# An antibody Fv against a DUF551 protein from Novosphingobium

The binder covered a surface made mostly of loops, rich in aspartate and serine and bordered by aromatic side chains. That surface belonged to a DUF551 domain-containing protein from Novosphingobium sp. ES2-1.

Target: MTTDWKPISTAPKNEAGEFLGPTILIYYQADGLPWPAYWGPSSDSRIDGAWMCADDDAGEFRTEDVTHWMPLPPAPTPQEARHD

Starting design: VH: EVKLHQSGAELVNPGASVKISCKAPGYSLRRYFIEWVKQRPGHGLEWIGEIDFGDGETNYNEKFKDKATFTADTSSNTAYMQLSSLTSDDSAVYYCAKRSVKYWGQGTTVTVSS VL: DIELTQSPSSMYASLGERVTITCKASQDVKGRFNWFQQKPGKSPKTLIYHAKNLKDGVPSRFSGSGSGQDYSLIISSLEFEDMGIYYCLQTHGDPRTFGGGTKLELK

The structures were modeled, so every effect on binding is a prediction rather than a measurement. Binder residues are marked HC (heavy chain) or LC (light chain), and unmarked residues are the target's. Numbering is sequential along each chain.

## The heavy-chain loops and their neighbors

The first candidate put tyrosine in place of both HC Leu29 (CDR-H1), whose backbone hydrogen-bonded to Tyr28, and HC Asn59 (CDR-H2), which contacted Ser45 and Arg46. Predicted binding came out about equal, so the start remained the working design. HC Tyr29 reached Ala30 and Asp31, and HC Tyr59 hydrogen-bonded to Arg46, but losses nearby may have offset these gains.

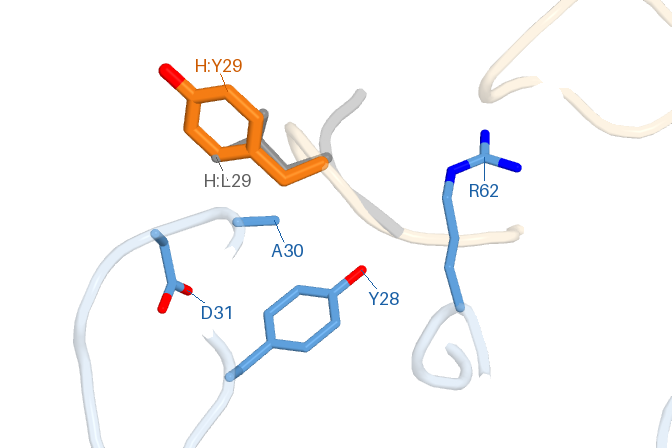
Tyrosine in place of HC Leu29 near Tyr28, Ala30 and Asp31, with the old side chain gray, the new one orange and target residues blue. Only one of the repeated predictions is pictured each time, with dashes for its possible hydrogen bonds; some don't hold up in repeat predictions, and the text doesn't count them.

Next came aspartate in place of HC Arg99 (CDR-H3), which lay against Met52 and formed a salt bridge with Asp56, and lysine in place of LC Asn53 (CDR-L2), which grazed Leu20. The modeled complex was likely no different in strength. HC Asp99 made little contact, but LC Lys53 paired with Asp56, perhaps compensating.

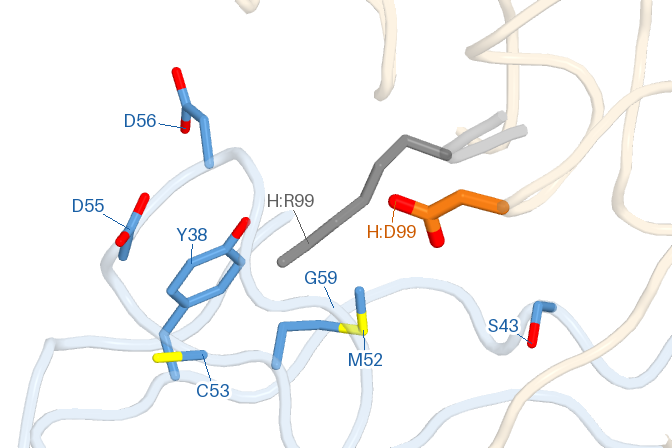
Aspartate in place of HC Arg99, with Met52, Cys53 and Asp56.

Another CDR-H3 candidate had glycine in place of HC Ser100, which hydrogen-bonded to the Ser42 backbone, and arginine in place of HC Tyr103, which bonded to and rested on Asp56. It performed far worse in prediction and yielded no reliable bound structure. Glycine may have loosened the loop, or the tyrosine may have been missed.

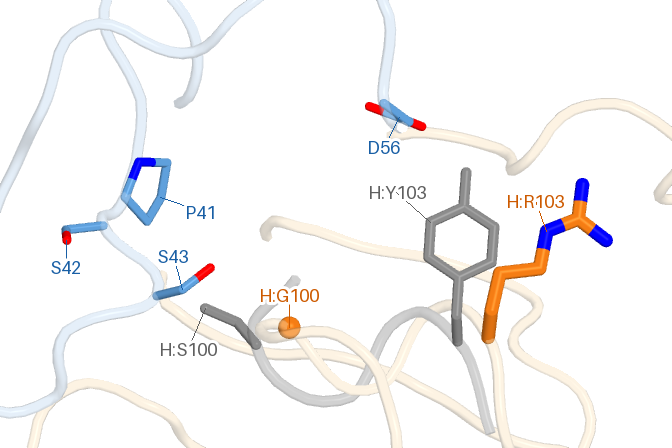
Arginine in place of HC Tyr103 and glycine in place of HC Ser100, overlaid on the earlier pose near Ser42 and Asp56.

Leucine in place of HC Gly54 (CDR-H2) came with serine in place of LC Gly93 (CDR-L3), and neither glycine had steady target contact. The target was predicted to be held more tightly, and this became the working design. HC Leu54 only brushed Arg62 and LC Ser93 made no lasting contact, so the gain may have been indirect, perhaps through stiffer loops.

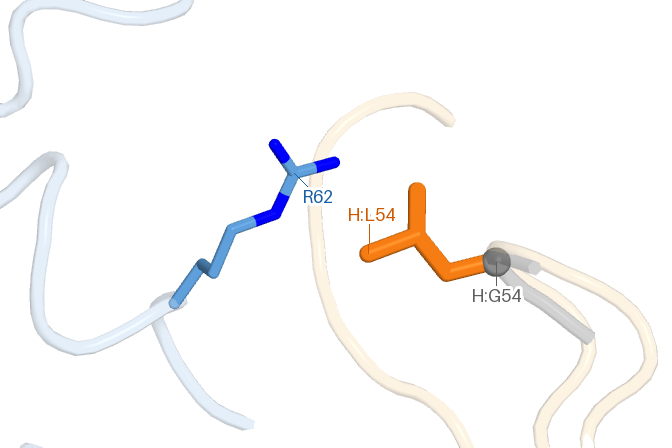
Leucine in place of HC Gly54, with Arg62.

Leucine was then tried in place of HC Arg30 (CDR-H1), which lay against Tyr28, Trp35, Glu60 and Phe61 and hydrogen-bonded to the Ala58 backbone. The computed hold was firmer, and the mutation was kept. Leucine nestled against Tyr28, Gly59, Glu60 and Phe61. It probably suited this partly aromatic patch by filling it without burying a charge.

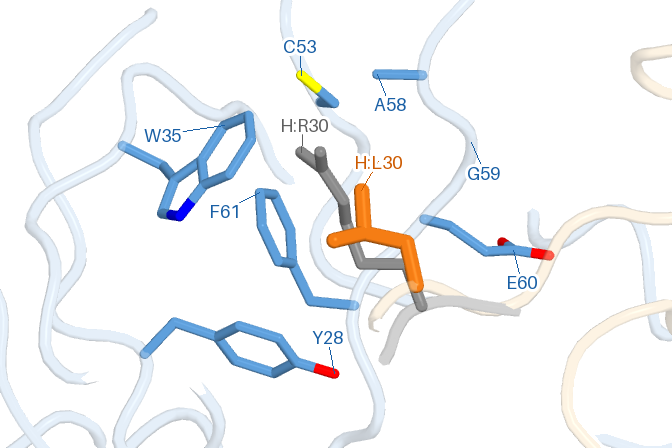
Leucine in place of HC Arg30, among Tyr28, Trp35, Glu60 and Phe61.

## Along Pro41 to Arg46 and across CDR-H1

Leucine in place of LC Arg96 (CDR-L3) altered a residue that hydrogen-bonded to the Ser43 backbone. The Fv became a weaker binder in the model. Leucine made no steady contact, and a long, positive side chain may have better suited this polar stretch around Asp44.

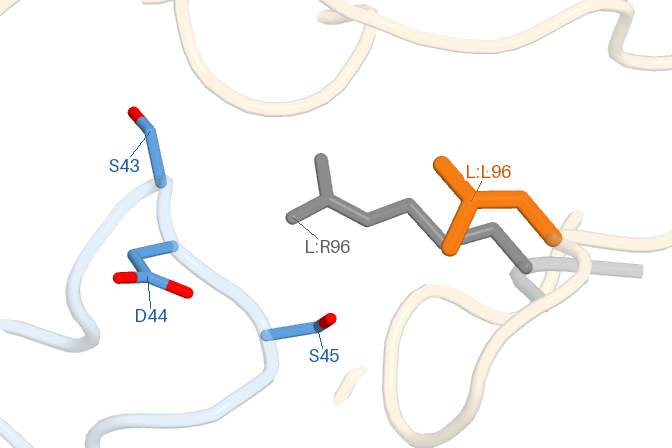
Leucine in place of LC Arg96, with Ser43, Asp44 and Ser45.

Threonine was tested in place of LC Arg32 (CDR-L1), which rested on Pro41 and bonded to the Ser42 backbone. Predicted binding matched that of the working design. Threonine kept only the Pro41 contact, suggesting that the hydrogen bond added little.

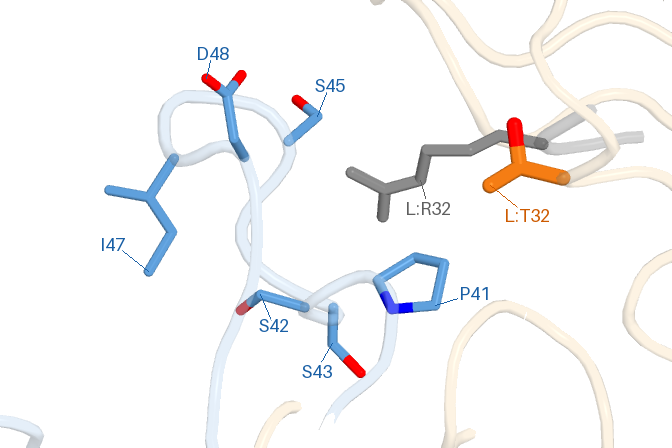
Threonine in place of LC Arg32, with Pro41 and Ser42.

One candidate combined tyrosine in place of HC Leu29, then touching Tyr28 and Asp31, tryptophan in place of HC Tyr32, which lay on Ala58, and alanine in place of HC Ser100, which skimmed Ser42 and Ser43. The modeled complex was likely about as tight as before. CDR-H1 gained backbone hydrogen bonds to Asp57 and Ala58, while HC Arg31 lost its salt bridge with Asp44, possibly an even trade.

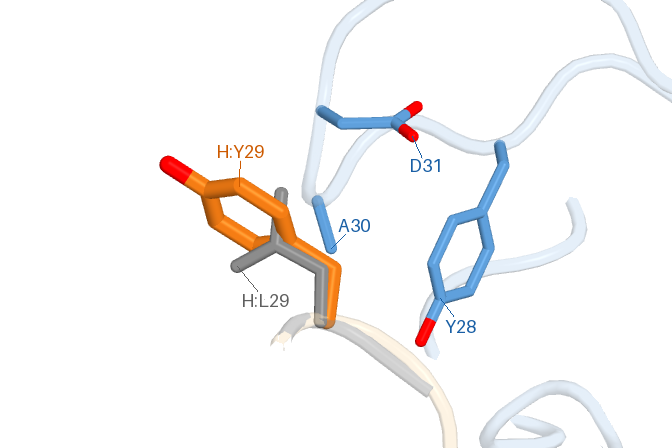
Tyrosine in place of HC Leu29, with Tyr28, Ala30 and Asp31.

The next had isoleucine in place of HC Leu30, which sat against Tyr28 and Phe61, serine in place of HC Arg31, which engaged Asp44, Glu60 and Arg62, and glycine in place of the lightly touching HC Ser100. Its computed performance was far worse, with no dependable pose. Altering adjacent CDR-H1 contacts may have been costly, although glycine at HC 100 was also present in the earlier candidate that lost its pose.

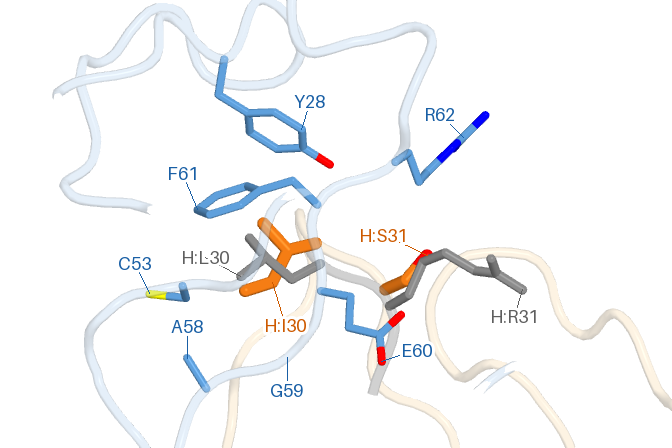
Isoleucine in place of HC Leu30 and serine in place of HC Arg31, with Tyr28, Glu60, Phe61 and Arg62.

Tyrosine in place of LC Arg96 revisited the partner of the Ser43 backbone. The target was predicted to be held more weakly. Tyrosine preserved the hydrogen bond, so arginine's charge or shape probably mattered beyond that bond.

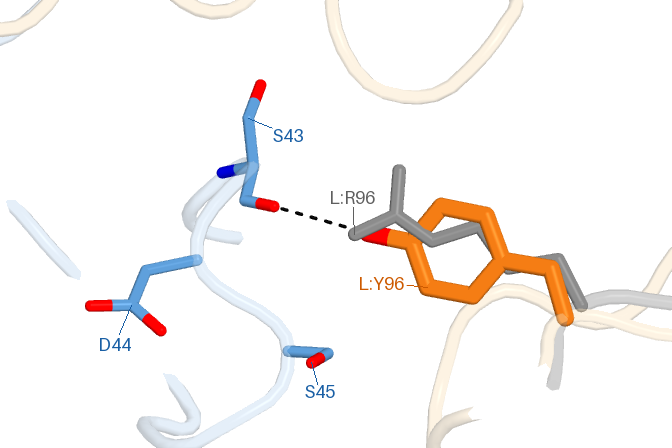
Tyrosine in place of LC Arg96, with Ser43, Asp44 and Ser45.

Tryptophan in place of HC Tyr32, on Ala58, was then joined by tyrosine in place of HC Asn59, which grazed Ser45, and arginine in place of HC Lys102 (CDR-H3), which paired with Asp56. The modeled hold was firmer, and all three mutations entered the working design. HC Tyr59 lay against Arg46, HC Trp32 brushed Ala58 and Gly59, and HC Arg102 had no steady contact. The backbones of HC Gly26 and HC Tyr27 bonded to Asp57 and Ala58, as in the earlier tryptophan candidate. A resettled CDR-H1 may have helped, but no mutation could be credited alone.

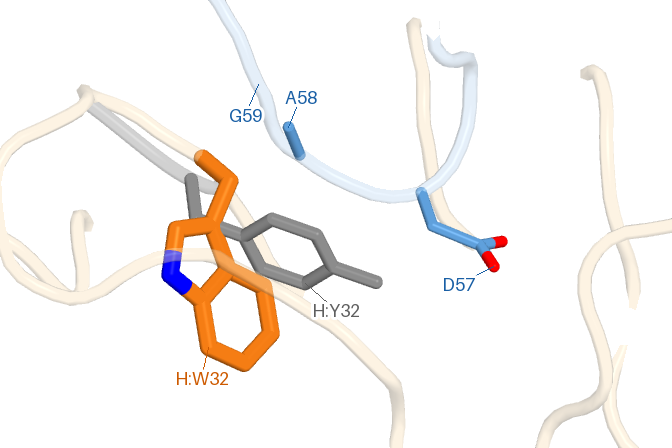
Tryptophan in place of HC Tyr32, with Asp57, Ala58 and Gly59.

## CDR-H3 and the light-chain rim

Alanine in place of HC Ser100, still only skimming Ser42 and Ser43, was tested by itself. The Fv became neither a tighter nor a weaker binder in prediction. Alanine brushed Ser43, and the hydroxyl appeared dispensable.

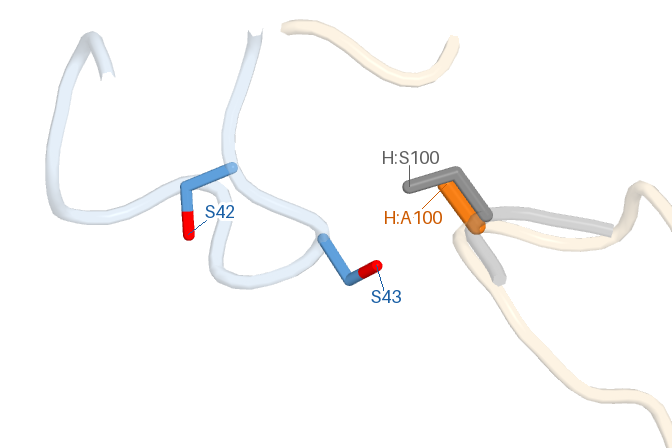
Alanine in place of HC Ser100, with Ser42 and Ser43.

Arginine in place of LC Asp94 (CDR-L3) reversed the charge of a residue hydrogen-bonded to Ser45. Predicted binding came out far weaker. The arginine bonded to Ser43 and Ser45 and formed a salt bridge with Asp44, but it approached Arg46, and HC Arg31 lost its own pairing with Asp44. Crowded positive charges probably outweighed the new bonds.

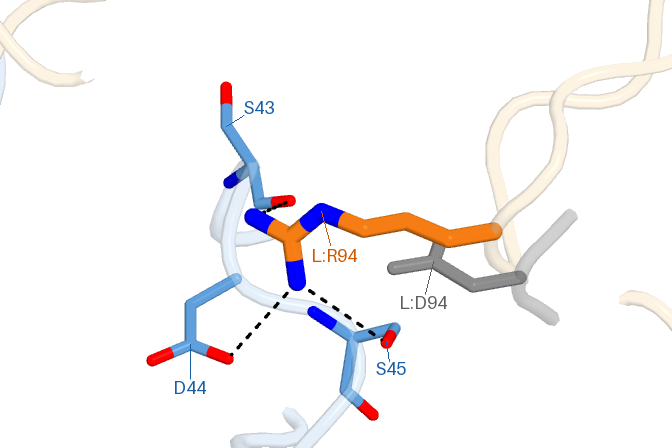
Arginine in place of LC Asp94, with Ser43, Asp44 and Ser45.

Tyrosine in place of HC Leu29, beside Tyr28 and Asp31, returned with threonine in place of HC Arg99, which then bonded to Tyr38 and Asp56. The computed complex was likely no different in strength. HC Tyr29 added Ala30, while HC Thr99 merely grazed Ser43. Even with no lysine added nearby, the arginine seemed replaceable.

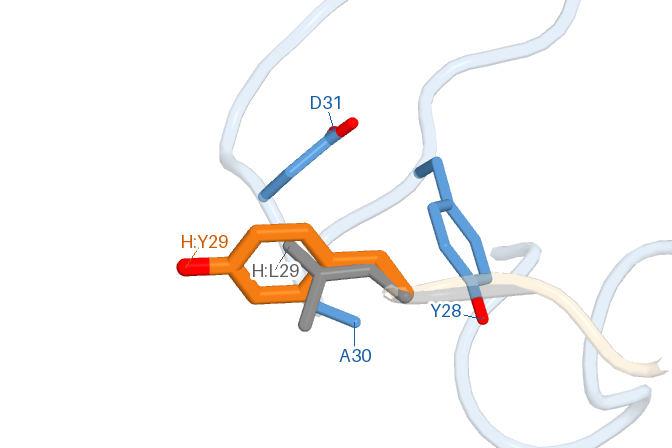
Tyrosine in place of HC Leu29, with Tyr28, Ala30 and Asp31.

Lysine was tried in place of LC Gly31 (CDR-L1), which scarcely met Phe19. It performed on par with the working design in the model. Lysine made the same faint contact, probably remaining mostly in solvent.

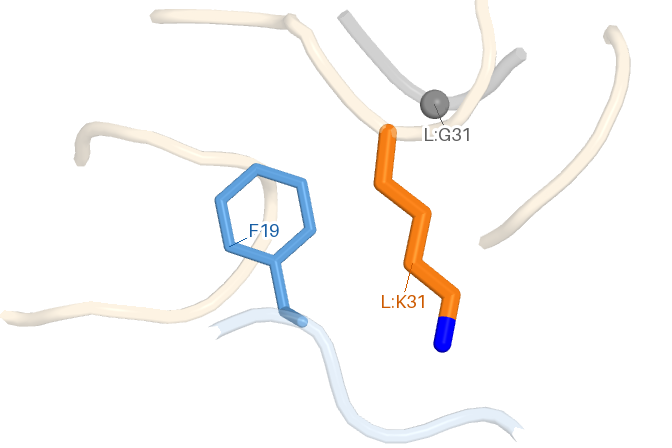
Lysine in place of LC Gly31, with Phe19.

## Around Tyr28 and Phe61

Tyrosine in place of HC Leu29, alanine in place of HC Ser100 and lysine in place of LC Gly31 were combined, at sites facing Tyr28, Ser43 and Phe19 respectively. The target was predicted to be held equally tightly. HC Tyr29 reached Ala30, HC Ala100 settled on Ser43 and LC Lys31 brushed Gly17. HC Arg31 again lost Asp44, possibly canceling these small gains.

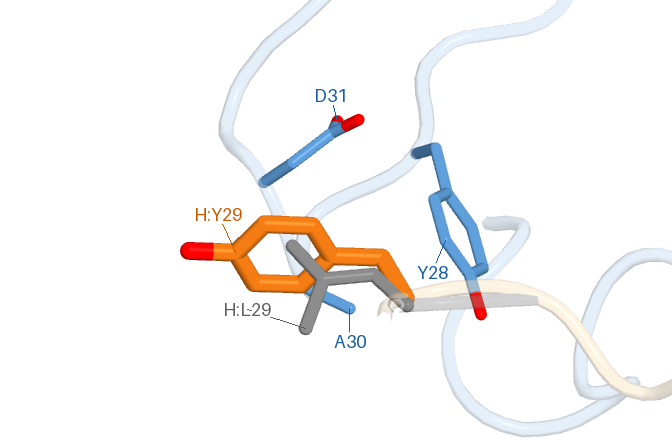
Tyrosine in place of HC Leu29, beside Tyr28, Ala30 and Asp31.

Serine in place of HC Leu29, on Tyr28 and Asp31, came with proline in place of HC Leu30, which spanned Tyr28 and Ala58 to Phe61, and arginine in place of LC His92 (CDR-L3), which grazed Ser45. The modeled hold was looser. HC Ser29 bonded to Asp31 and LC Arg92 paired with Asp48, but HC Pro30 left Tyr28, and the backbone bonds to Tyr28, Asp57 and Ala58 disappeared. A distorted CDR-H1 was a plausible cause.

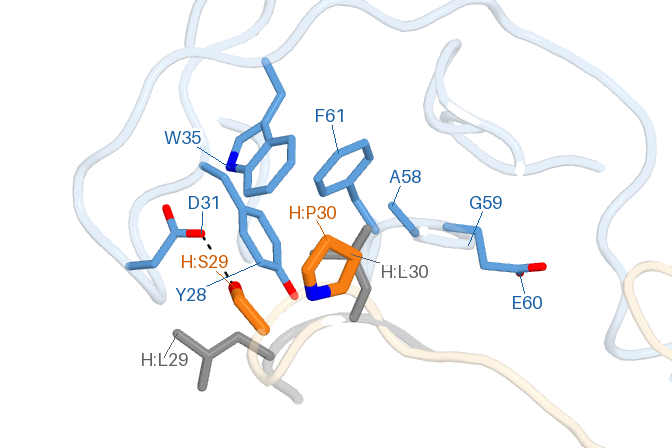
Proline in place of HC Leu30 and serine in place of HC Leu29, with Tyr28, Asp31, Trp35 and Phe61.

Arginine in place of HC Leu30, on the Tyr28 and Phe61 patch, and tyrosine in place of HC Trp32, near Ala58 and Gly59, restored two starting residues. The Fv became a far weaker binder in prediction. HC Arg30 formed a salt bridge with Asp56 but left Tyr28, HC Tyr32 hardly met Gly59, and HC Gly26 lost its bond to Asp57. The new charge pair apparently could not make up for the loop's poorer fit.

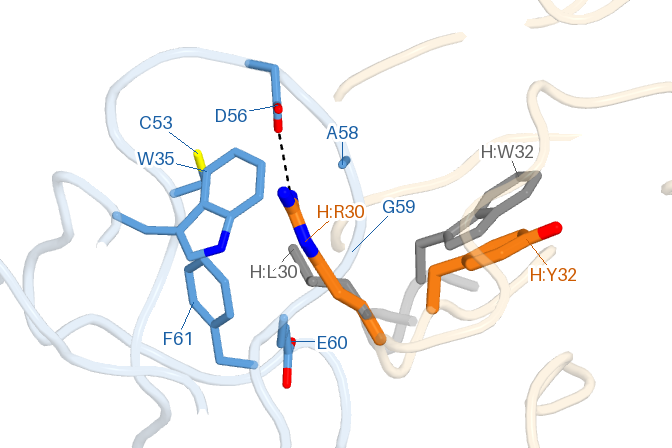
Arginine in place of HC Leu30 and tyrosine in place of HC Trp32, with Asp56, Ala58, Gly59 and Phe61.

## The interface as a whole

The best design carried HC Leu30, Trp32, Leu54, Tyr59 and Arg102, together with LC Ser93. It was predicted to bind far better than the start, with a confidently modeled interface.

Final design: VH: EVKLHQSGAELVNPGASVKISCKAPGYSLLRWFIEWVKQRPGHGLEWIGEIDFLDGETYYNEKFKDKATFTADTSSNTAYMQLSSLTSDDSAVYYCAKRSVRYWGQGTTVTVSS VL: DIELTQSPSSMYASLGERVTITCKASQDVKGRFNWFQQKPGKSPKTLIYHAKNLKDGVPSRFSGSGSGQDYSLIISSLEFEDMGIYYCLQTHSDPRTFGGGTKLELK

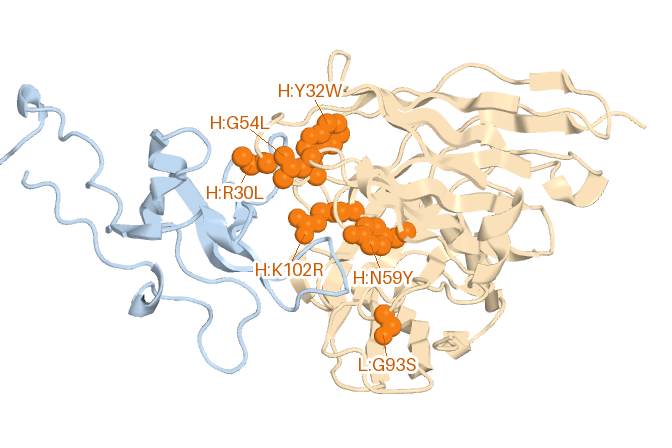
The final complex, with the target pale blue, the binder pale orange and side chains that differ from the start as orange spheres.

The predictions favored an interface centered on CDR-H1, with leucine at HC 30 against Tyr28 and Phe61, and backbone hydrogen bonds to Tyr28, Asp57 and Ala58. Along Ser43 to Arg46, they favored arginine at LC 96 and aspartate at LC 94. HC Arg31 and HC Tyr103 seemed worth keeping, although neither was changed alone. HC Trp32, Tyr59 and Arg102 were supported only as a group, as were HC Leu54 and LC Ser93.

LC 31 and LC 32 tolerated the changes tried, HC 100 accepted alanine, and HC 99 appeared flexible in combinations. The models argued against arginine at HC 30 or LC 94 and against leucine or tyrosine at LC 96. With less certainty, they also disfavored proline at HC 30 and glycine at HC 100. On this acidic surface, an added salt bridge was no guarantee of tighter predicted binding.